This post follows an 80-residue minibinder designed against a DUF732 domain-containing protein from Micromonosporaceae; the target sequence used may be just one domain of that protein. Every structure and every outcome below was computed, not measured, so each statement about binding is a prediction drawn from a model.

Target sequence: MRPRRLWEGAIIVLAAGLLTACGGPEDEEAPATAAVDAAAATEADQRAQEQAAIPPKPDEDTAAAYIAALKAINPEITKDREPERLVDRGRDQCATIKTFPNEPEKVVMYTNMRFTSPGHPDGFGKATAKQINAVIVEHLCPDLA

Starting design: MSKKERKKIFRKAFEFLLALLRAGIVDDEFLKKAYKKLKKLAGDDEEFLEDLIEMLIVKAVAKDEEEFRKSAGRFRKYFE

Predicted starting complex, target first:
Amino acid sequence: MRPRRLWEGAIIVLAAGLLTACGGPEDEEAPATAAVDAAAATEADQRAQEQAAIPPKPDEDTAAAYIAALKAINPEITKDREPERLVDRGRDQCATIKTFPNEPEKVVMYTNMRFTSPGHPDGFGKATAKQINAVIVEHLCPDLA
Amino acid sequence: MSKKERKKIFRKAFEFLLALLRAGIVDDEFLKKAYKKLKKLAGDDEEFLEDLIEMLIVKAVAKDEEEFRKSAGRFRKYFE
């Protein structure tokens, strides 16, 4: 057996180092400057999303069609999920699809990590993940089709 | 789970993933282990789990530390 024991050793060392303690800093307040920083942070977030190839948020009609298409695959995909979060997960998956254009199994793996339900805690499987990806591309990132 | 508890867990997870990225650790086997650990840490808090999993994926796809830090900025609500 040729296990990847280096990973386990590296994890132990790093985790122990990270638990050195807490030379605990004092608590810090979030003053009015935090509100100004929040506006600047919002613009920085938009820039980072553009650089990561995350598509912009769709309009209301597109979002509704996307969610309806997901529900048509399996209602558990959308059940008890906030619509905005379902859209954000799909937008994130668009970036993954663009990042791995020649690695469909890796893309499917990330779909199964992003879309789960209590009955499907590890994802809905390869066949359903492919259907989810097709819905995502069609509605949220059609330029990747 | 409390807001303070979420922040502490998220910050420690971020520092751990940053350290792995600096060490050049990109193995799919480690990704699966991290995924399982993050699910245990989040418990029944599904929104928090979604954010932790997205940070894990951001680390897994980032080509360097600069890209990871920029993409992880979207999680700033867990940092002060």

The starting design was a bundle of four helices, and most of its contacts came from helix 3. There the binder's E46, E50, D51 and E54 formed salt bridges with a run of target arginines: R81, R85, R89 and R114. Further along the same helix, the binder's I53, I57 and V61 lay against a greasier patch made by the target's F100, Y110 and M113. Helix 2 reached the target's M109, M113, P121 and D122, helix 1 placed F16 on the target's I11 and L14, and helix 4 brought R74 and R76 to the target's acidic D92 and D45. This design was the first template. Each mutant was compared with the template of the moment, which was replaced only when a mutant scored better.

## I25->L with E47->I

This mutant carried two substitutions. The binder's I25, in the loop between helices 1 and 2, had no steady contact with the target. E47, on helix 3, lay against the target's R85 and bonded to it through its own backbone, while its acidic side chain sat uncomfortably close to the target's E82.

The pair was strongly disfavored by the calculation, and the template stayed as it was. In the shifted pose, L25 touched the target's W7, and I47 kept both the packing and the backbone hydrogen bond to R85. One possible reason is that a greasy side chain suits such a charged neighborhood poorly, though the two substitutions cannot be separated here.

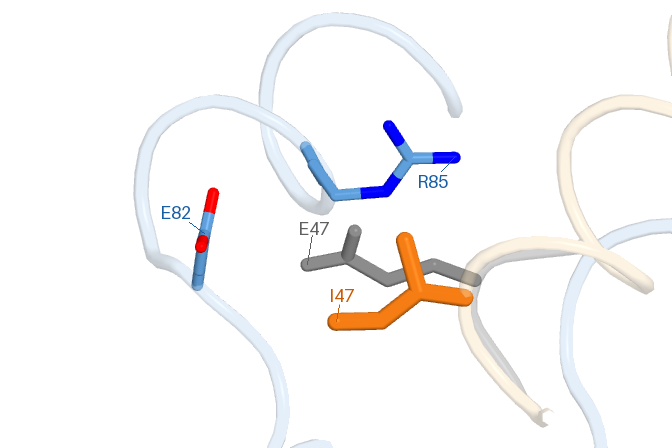
E47->I on the binder, with the target's E82 and R85; the old side chain is gray, the new one orange and the target's residues blue. Only one of the repeated predictions is pictured each time, with dashes for its possible hydrogen bonds; the description keeps to bonds found in a majority of the models.

## D51->Q

D51, on helix 3 of the binder, formed a salt bridge with the target's R85. Glutamine is similar in character but carries no charge.

This mutant was predicted to be highly deleterious, so the template did not change. The model gave no reliable placement for it, which leaves no new contacts to interpret. The likely reason is the lost charge: glutamine can form hydrogen bonds, but not a salt bridge with R85.

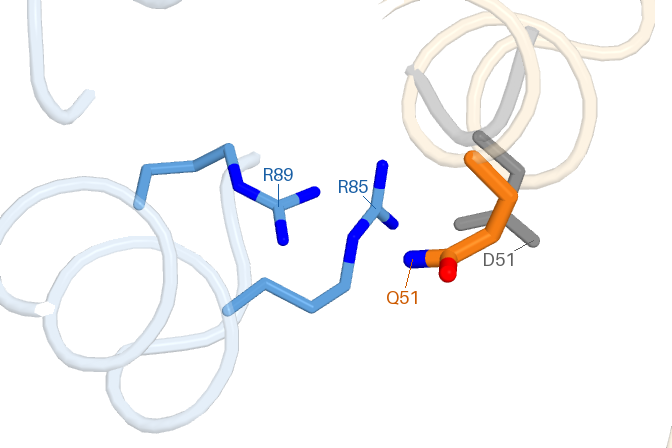
D51->Q on the binder, near the target's R85 and R89.

## E47->D with A60->G

The first substitution shortened the acid at position 47, which packed on the target's R85 and bonded to it through the backbone. The second removed the small side chain of A60, further along helix 3, which only grazed the target's Y110.

By the score, the double mutant was far inferior, and the template was kept. Neither new residue could be placed with confidence. Glycine tends to loosen helices, which may have contributed, but the result belongs to the pair.

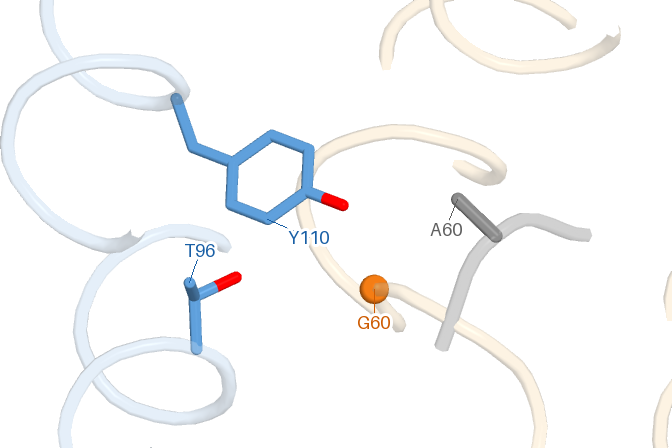
A60->G on the binder, laid onto the earlier design's pose, with the target's T96 and Y110.

## R76->E

R76, on helix 4 of the binder, packed on the target's A41, hydrogen-bonded to that residue's backbone and formed a salt bridge with the target's D45. This substitution reversed its charge.

Predicted affinity decreased sharply, and the template stood. E76 made no steady contact with the target, the pose moved, and the binder's F16 lost its packing on the target's I11. Repulsion is the probable cause, since the change set an acid where a base had paired with D45.

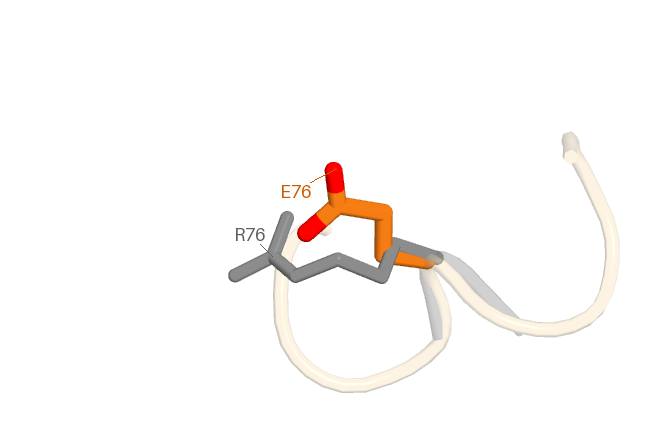
R76->E, with the old binder laid onto the new pose; no target residue lies close enough to be drawn.

## I53->L

I53 sat on helix 3 of the binder and packed on the target's M113. Leucine has the same size and greasiness, but its side chain branches at a different point.

The calculation strongly disfavored the exchange, and the template carried on unchanged. No dependable pose came out of the model, so the contacts cannot explain the result. With size and polarity matched, side-chain shape is the remaining suspect.

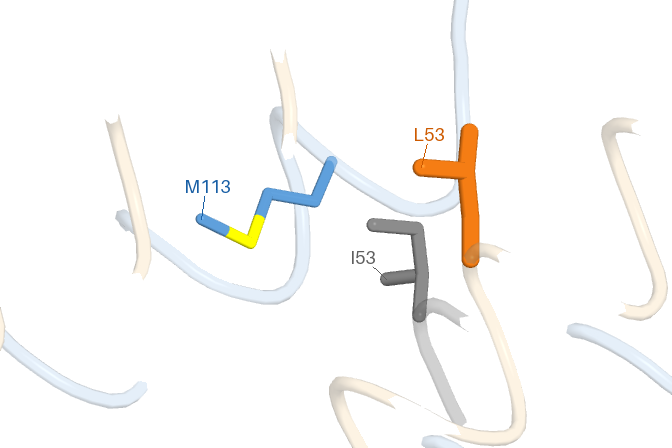
I53->L on the binder, beside the target's M113.

## D27->Y with R76->S

D27, in the binder's first loop, came only marginally near the target's R4. R76 again brought its packing and hydrogen bond at the target's A41 and its salt bridge with the target's D45.

Together the substitutions were predicted to be deleterious, though not as severely as the mutants before them, and the template was retained. Y27 found the target's W7, and the binder's E50 added a salt bridge with the target's R89. S76 still touched A41 but lost the hydrogen bond and the salt bridge. Serine has no charge to offer D45, which probably hurt, although the role of Y27 remains unknown.

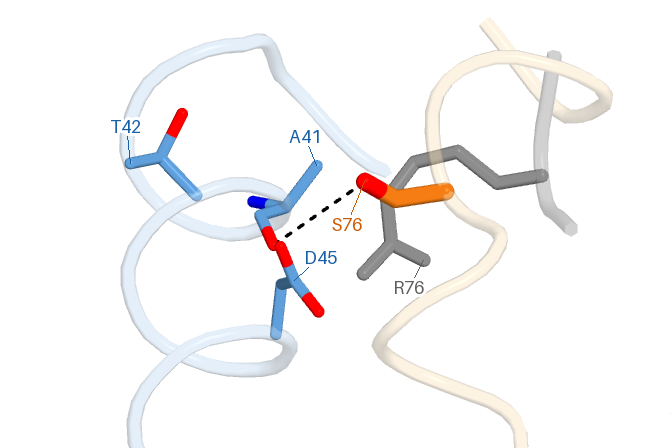
R76->S on the binder, with the target's A41, T42 and D45.

## I25->V with Y35->F

I25 had no steady partner on the target. Y35, on helix 2 of the binder, packed on the target's M113 and hydrogen-bonded to the backbone of the target's P121. Phenylalanine keeps the aromatic ring and drops the hydroxyl.

This pair was expected to hurt binding badly, and the template remained in place. V25 settled on the target's I11, while F35 kept M113 but lost the bond to P121. Elsewhere, the binder's F16 came away from I11, and E47 gave up its backbone bond to R85. The missing hydroxyl accounts for the lost bond at P121, but the contacts do not show whether that loss, the loop change or the shifted pose drove the result.

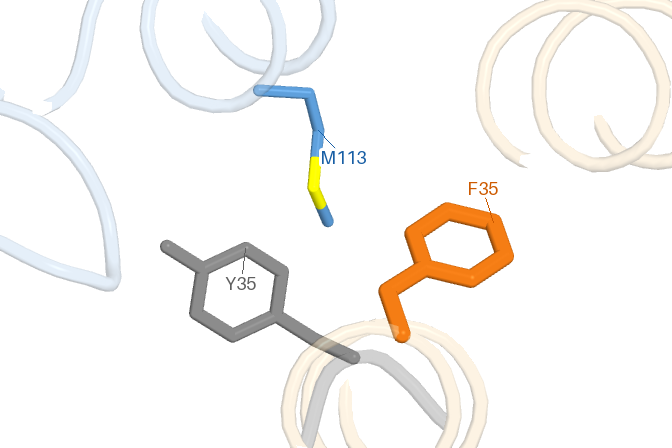
Y35->F, with the old binder laid onto the new pose, near the target's M113.

## A60->R

A60, on helix 3, made only slight contact with the target's Y110. Here it became a long, positively charged arginine.

The mutant was much inferior by the score, leaving the template untouched. The model could not place it reliably. A plausible reading is that a large side chain does not fit where a very small one had sat beside Y110.

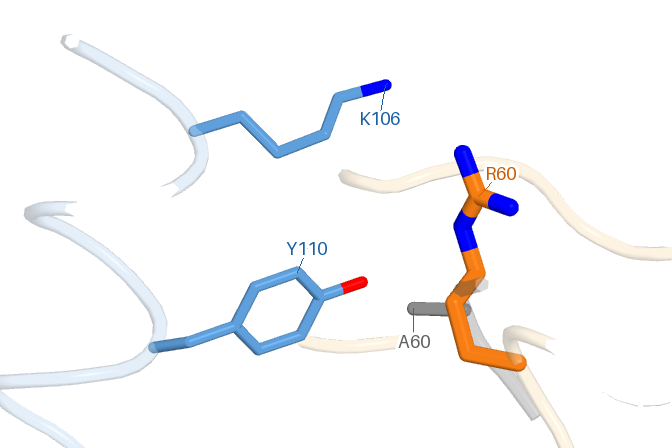
A60->R on the binder, with the target's K106 and Y110.

## V61->M

V61, near the end of helix 3, packed on the target's F100 and Y110. Methionine is also greasy, but longer and more flexible.

The substitution was favored by the calculation, by a plain margin, and this mutant became the new template. M61 let go of Y110 but kept F100 and added the target's A95, T96 and T99. In the shifted pose, the binder's E50 gained a salt bridge with R89, while F16 lost I11 and E47 moved away from E82. The longer side chain probably helped by covering more of this patch.

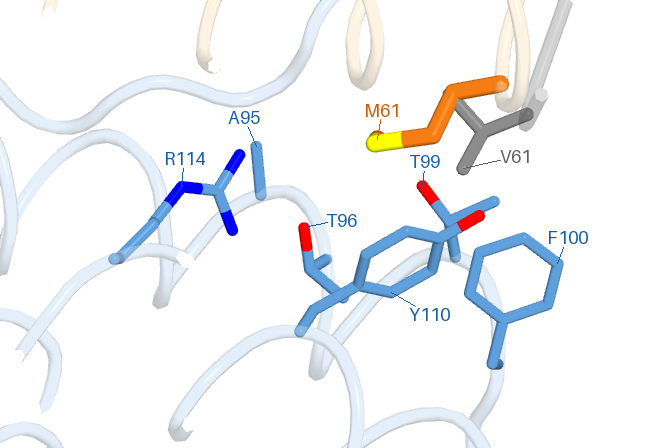
V61->M on the binder, with the target's A95, T96, T99, F100, Y110 and R114.

## K12->E

K12, on helix 1 of the binder, had no steady contact with the target. This substitution swapped its positive charge for a negative one.

The change was predicted to be neutral, and the template with M61 was kept. E12 came only loosely near the target's G17 and L18, and the binder's E47 drifted back toward the target's E82. With so little contact before or after, the charge at position 12 probably matters little.

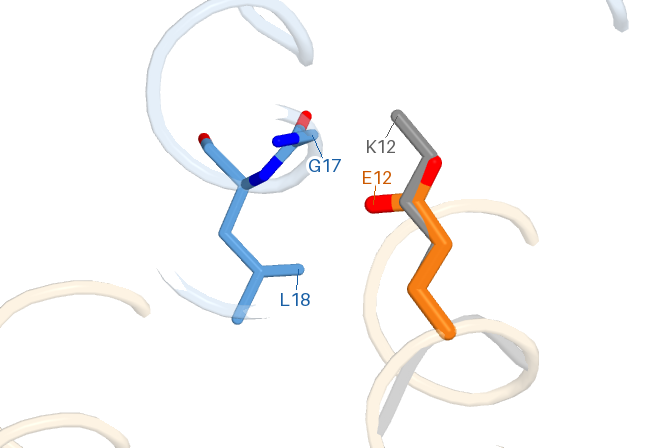
K12->E, with the old binder laid onto the new pose, near the target's G17 and L18.

## E46->W with S71->F

E46, at the start of helix 3, formed a salt bridge with the target's R81. S71, on helix 4, lay loosely near the target's A48. Both became large aromatic residues.

Predicted affinity decreased, so the template did not move. W46 packed on R81 without a salt bridge, F71 rested on the target's A52, and the binder's E50 no longer packed on R85. The lost negative charge opposite R81 may be part of the cost, but the pair was never split.

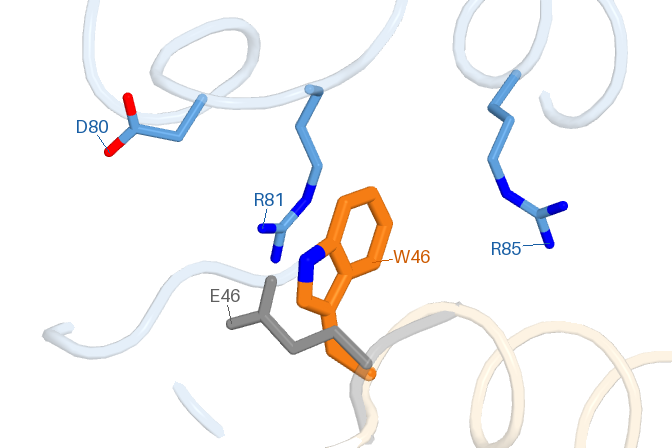
E46->W, with the old binder laid onto the new pose, near the target's D80, R81 and R85.

## E47->L

In the current template, E47 still packed on the target's R85 and bonded to it through its backbone. Leucine, tested alone, removed the charge and made the position greasy.

The calculation came down heavily against it, and the template was unchanged. No trustworthy pose emerged. As with isoleucine earlier, a greasy side chain seems a poor match for the charged surroundings.

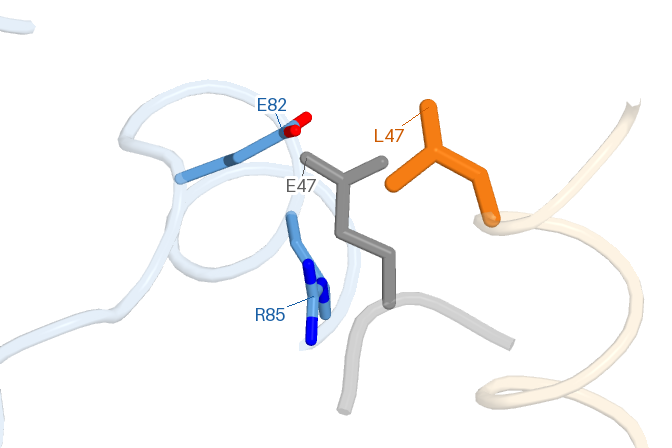
E47->L on the binder, with the target's E82 and R85.

## E47->Q with M61->Q

Both positions on helix 3 received glutamine. E47 had its packing and backbone bond at the target's R85, and M61 lay across the target's A95, T96, T99 and F100.

The score barely distinguished this mutant from the template, which was kept. Q47 preserved both contacts with R85. Q61 gave up A95 but gained a hydrogen bond to T96. Glutamine's polarity may suit both places, though a gain at one could be hiding a loss at the other.

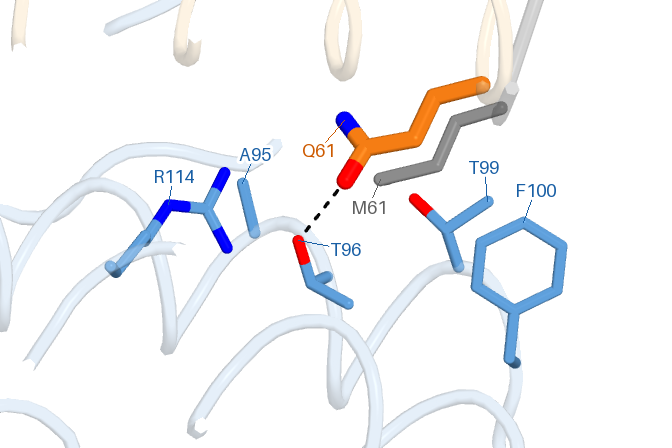
M61->Q on the binder, with the target's A95, T96, T99, F100 and R114.

## D28->I with S71->H

D28, at the start of helix 2, formed a salt bridge with the target's K106 and packed on the target's M109. S71 on helix 4 was only loosely near A48.

The combination was predicted to be severely deleterious, and the template held. I28 had no steady contact, while H71 packed on the target's A95 and T96. Around them, the binder's L31 lost M109, M61 lost A95, and E47 lost its backbone bond to R85. Isoleucine cannot pair with K106, a likely part of the damage, but H71 may share the blame.

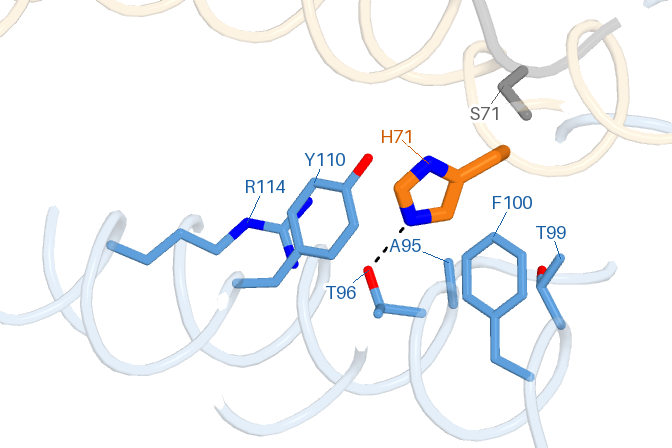
S71->H, with the old binder laid onto the new pose, near the target's A95, T96, T99, F100, Y110 and R114.

## E46->D

E46 held its salt bridge with the target's R81. Aspartate carries the same charge on a shorter side chain.

The calculation saw no real difference, and the template kept its glutamate. D46 retained the salt bridge and also packed on R81, while the binder's E50 stopped packing on R85. Keeping the negative charge probably explains why the exchange was tolerated.

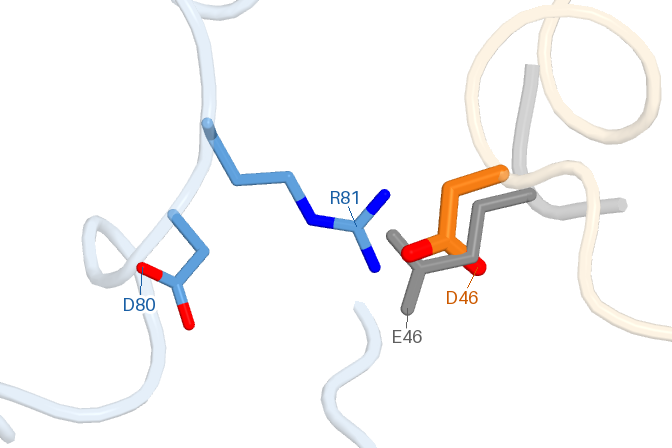
E46->D on the binder, with the target's D80 and R81.

## L31->I with Y35->F

Both substitutions lay on helix 2. L31 packed on the target's M109, Y110 and M113, and Y35 packed on M113 while hydrogen-bonding to the backbone of P121.

The pair was predicted to be beneficial, again by a plain margin, and it became the template. The contacts do not clearly explain why. I31 touched only M113, and F35 lost the bond to P121 while packing on M113 and D122. The binder's A60 now packed on Y110, but I57 lost M113 and E50 lost its packing on R85. Perhaps the less polar phenylalanine suits the space by M113, yet Y35->F had also been part of a strongly disfavored pair, so its effect seems to depend on what surrounds it.

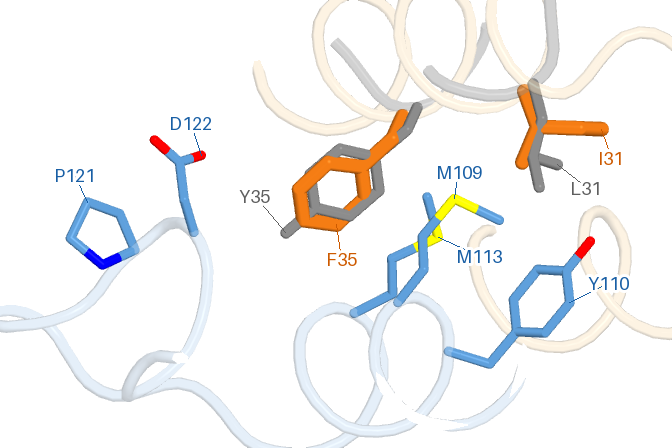
L31->I and Y35->F, with the old binder laid onto the new pose, near the target's M109, Y110, M113, P121 and D122.

## K37->E with K70->R

K37, on helix 2 of the binder, lay at the margin near the target's L19. K70, on helix 4, was loosely near the target's D45 and A48.

The result was predicted to be neutral, and the template was retained. E37 had no steady contact. R70 packed on the target's A48 and Q51 and hydrogen-bonded to Q51. Elsewhere, I57 regained M113, but E54 lost its salt bridge with R89. These mixed changes may have offset one another.

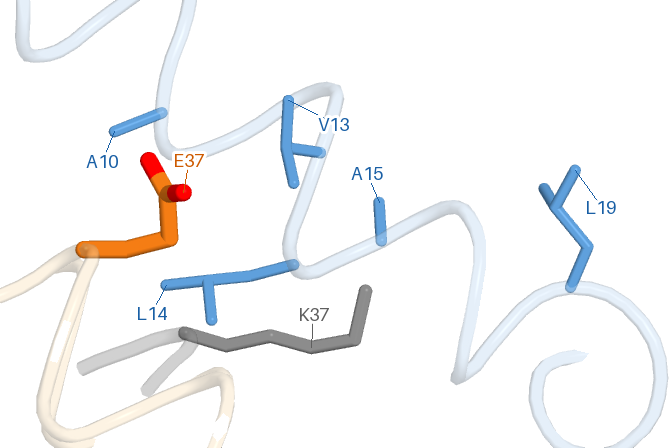
K37->E on the binder, with the target's A10, V13, L14, A15 and L19.

## The final design

The best design overall carried V61->M, L31->I and Y35->F, and was predicted to be far superior to the starting design.

Final design: MSKKERKKIFRKAFEFLLALLRAGIVDDEFIKKAFKKLKKLAGDDEEFLEDLIEMLIVKAMAKDEEEFRKSAGRFRKYFE

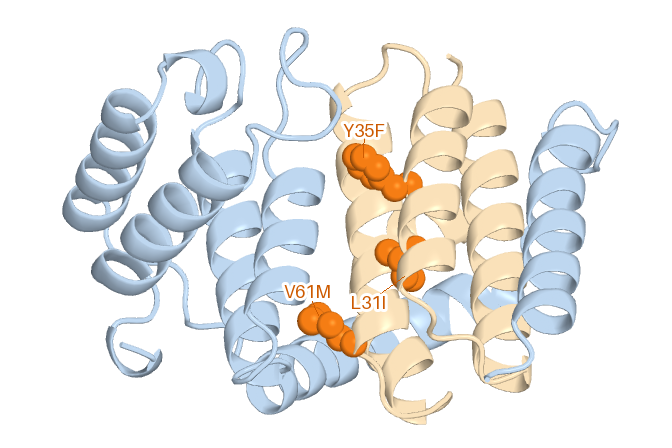
The whole final complex, with the target in pale blue, the binder in pale orange and the side chains that differ from the start as orange spheres.

## What this target wants from a binder

The predictions favor a helix that sets acids against the target's arginines. D51 should keep its charge for R85. Position 46 accepted either acid opposite R81, while tryptophan fared worse in a pair. E50 and E54 made salt bridges in the final model but were never varied. At position 47, avoid greasy side chains: leucine failed alone and isoleucine failed in a pair. Glutamine was tolerated alongside a second change, and aspartate's poor result came together with A60->G.

Opposite charges matter at the edges too. Position 76 wants a positive side chain for the target's D45, with glutamate the clearest thing to avoid. An acid at position 28 suits K106, though its replacement was tested only in a pair.

The greasy patch calls for a closer fit. Isoleucine is favored over leucine at 53, and methionine over valine at 61, where glutamine was also tolerated in a pair. Position 60 is best left as alanine: arginine failed alone, and glycine failed in company. Isoleucine at 31 and phenylalanine at 35 are favored together, but their separate effects are unknown. Positions 12, 37 and 70 appear more forgiving, and so offer less to gain.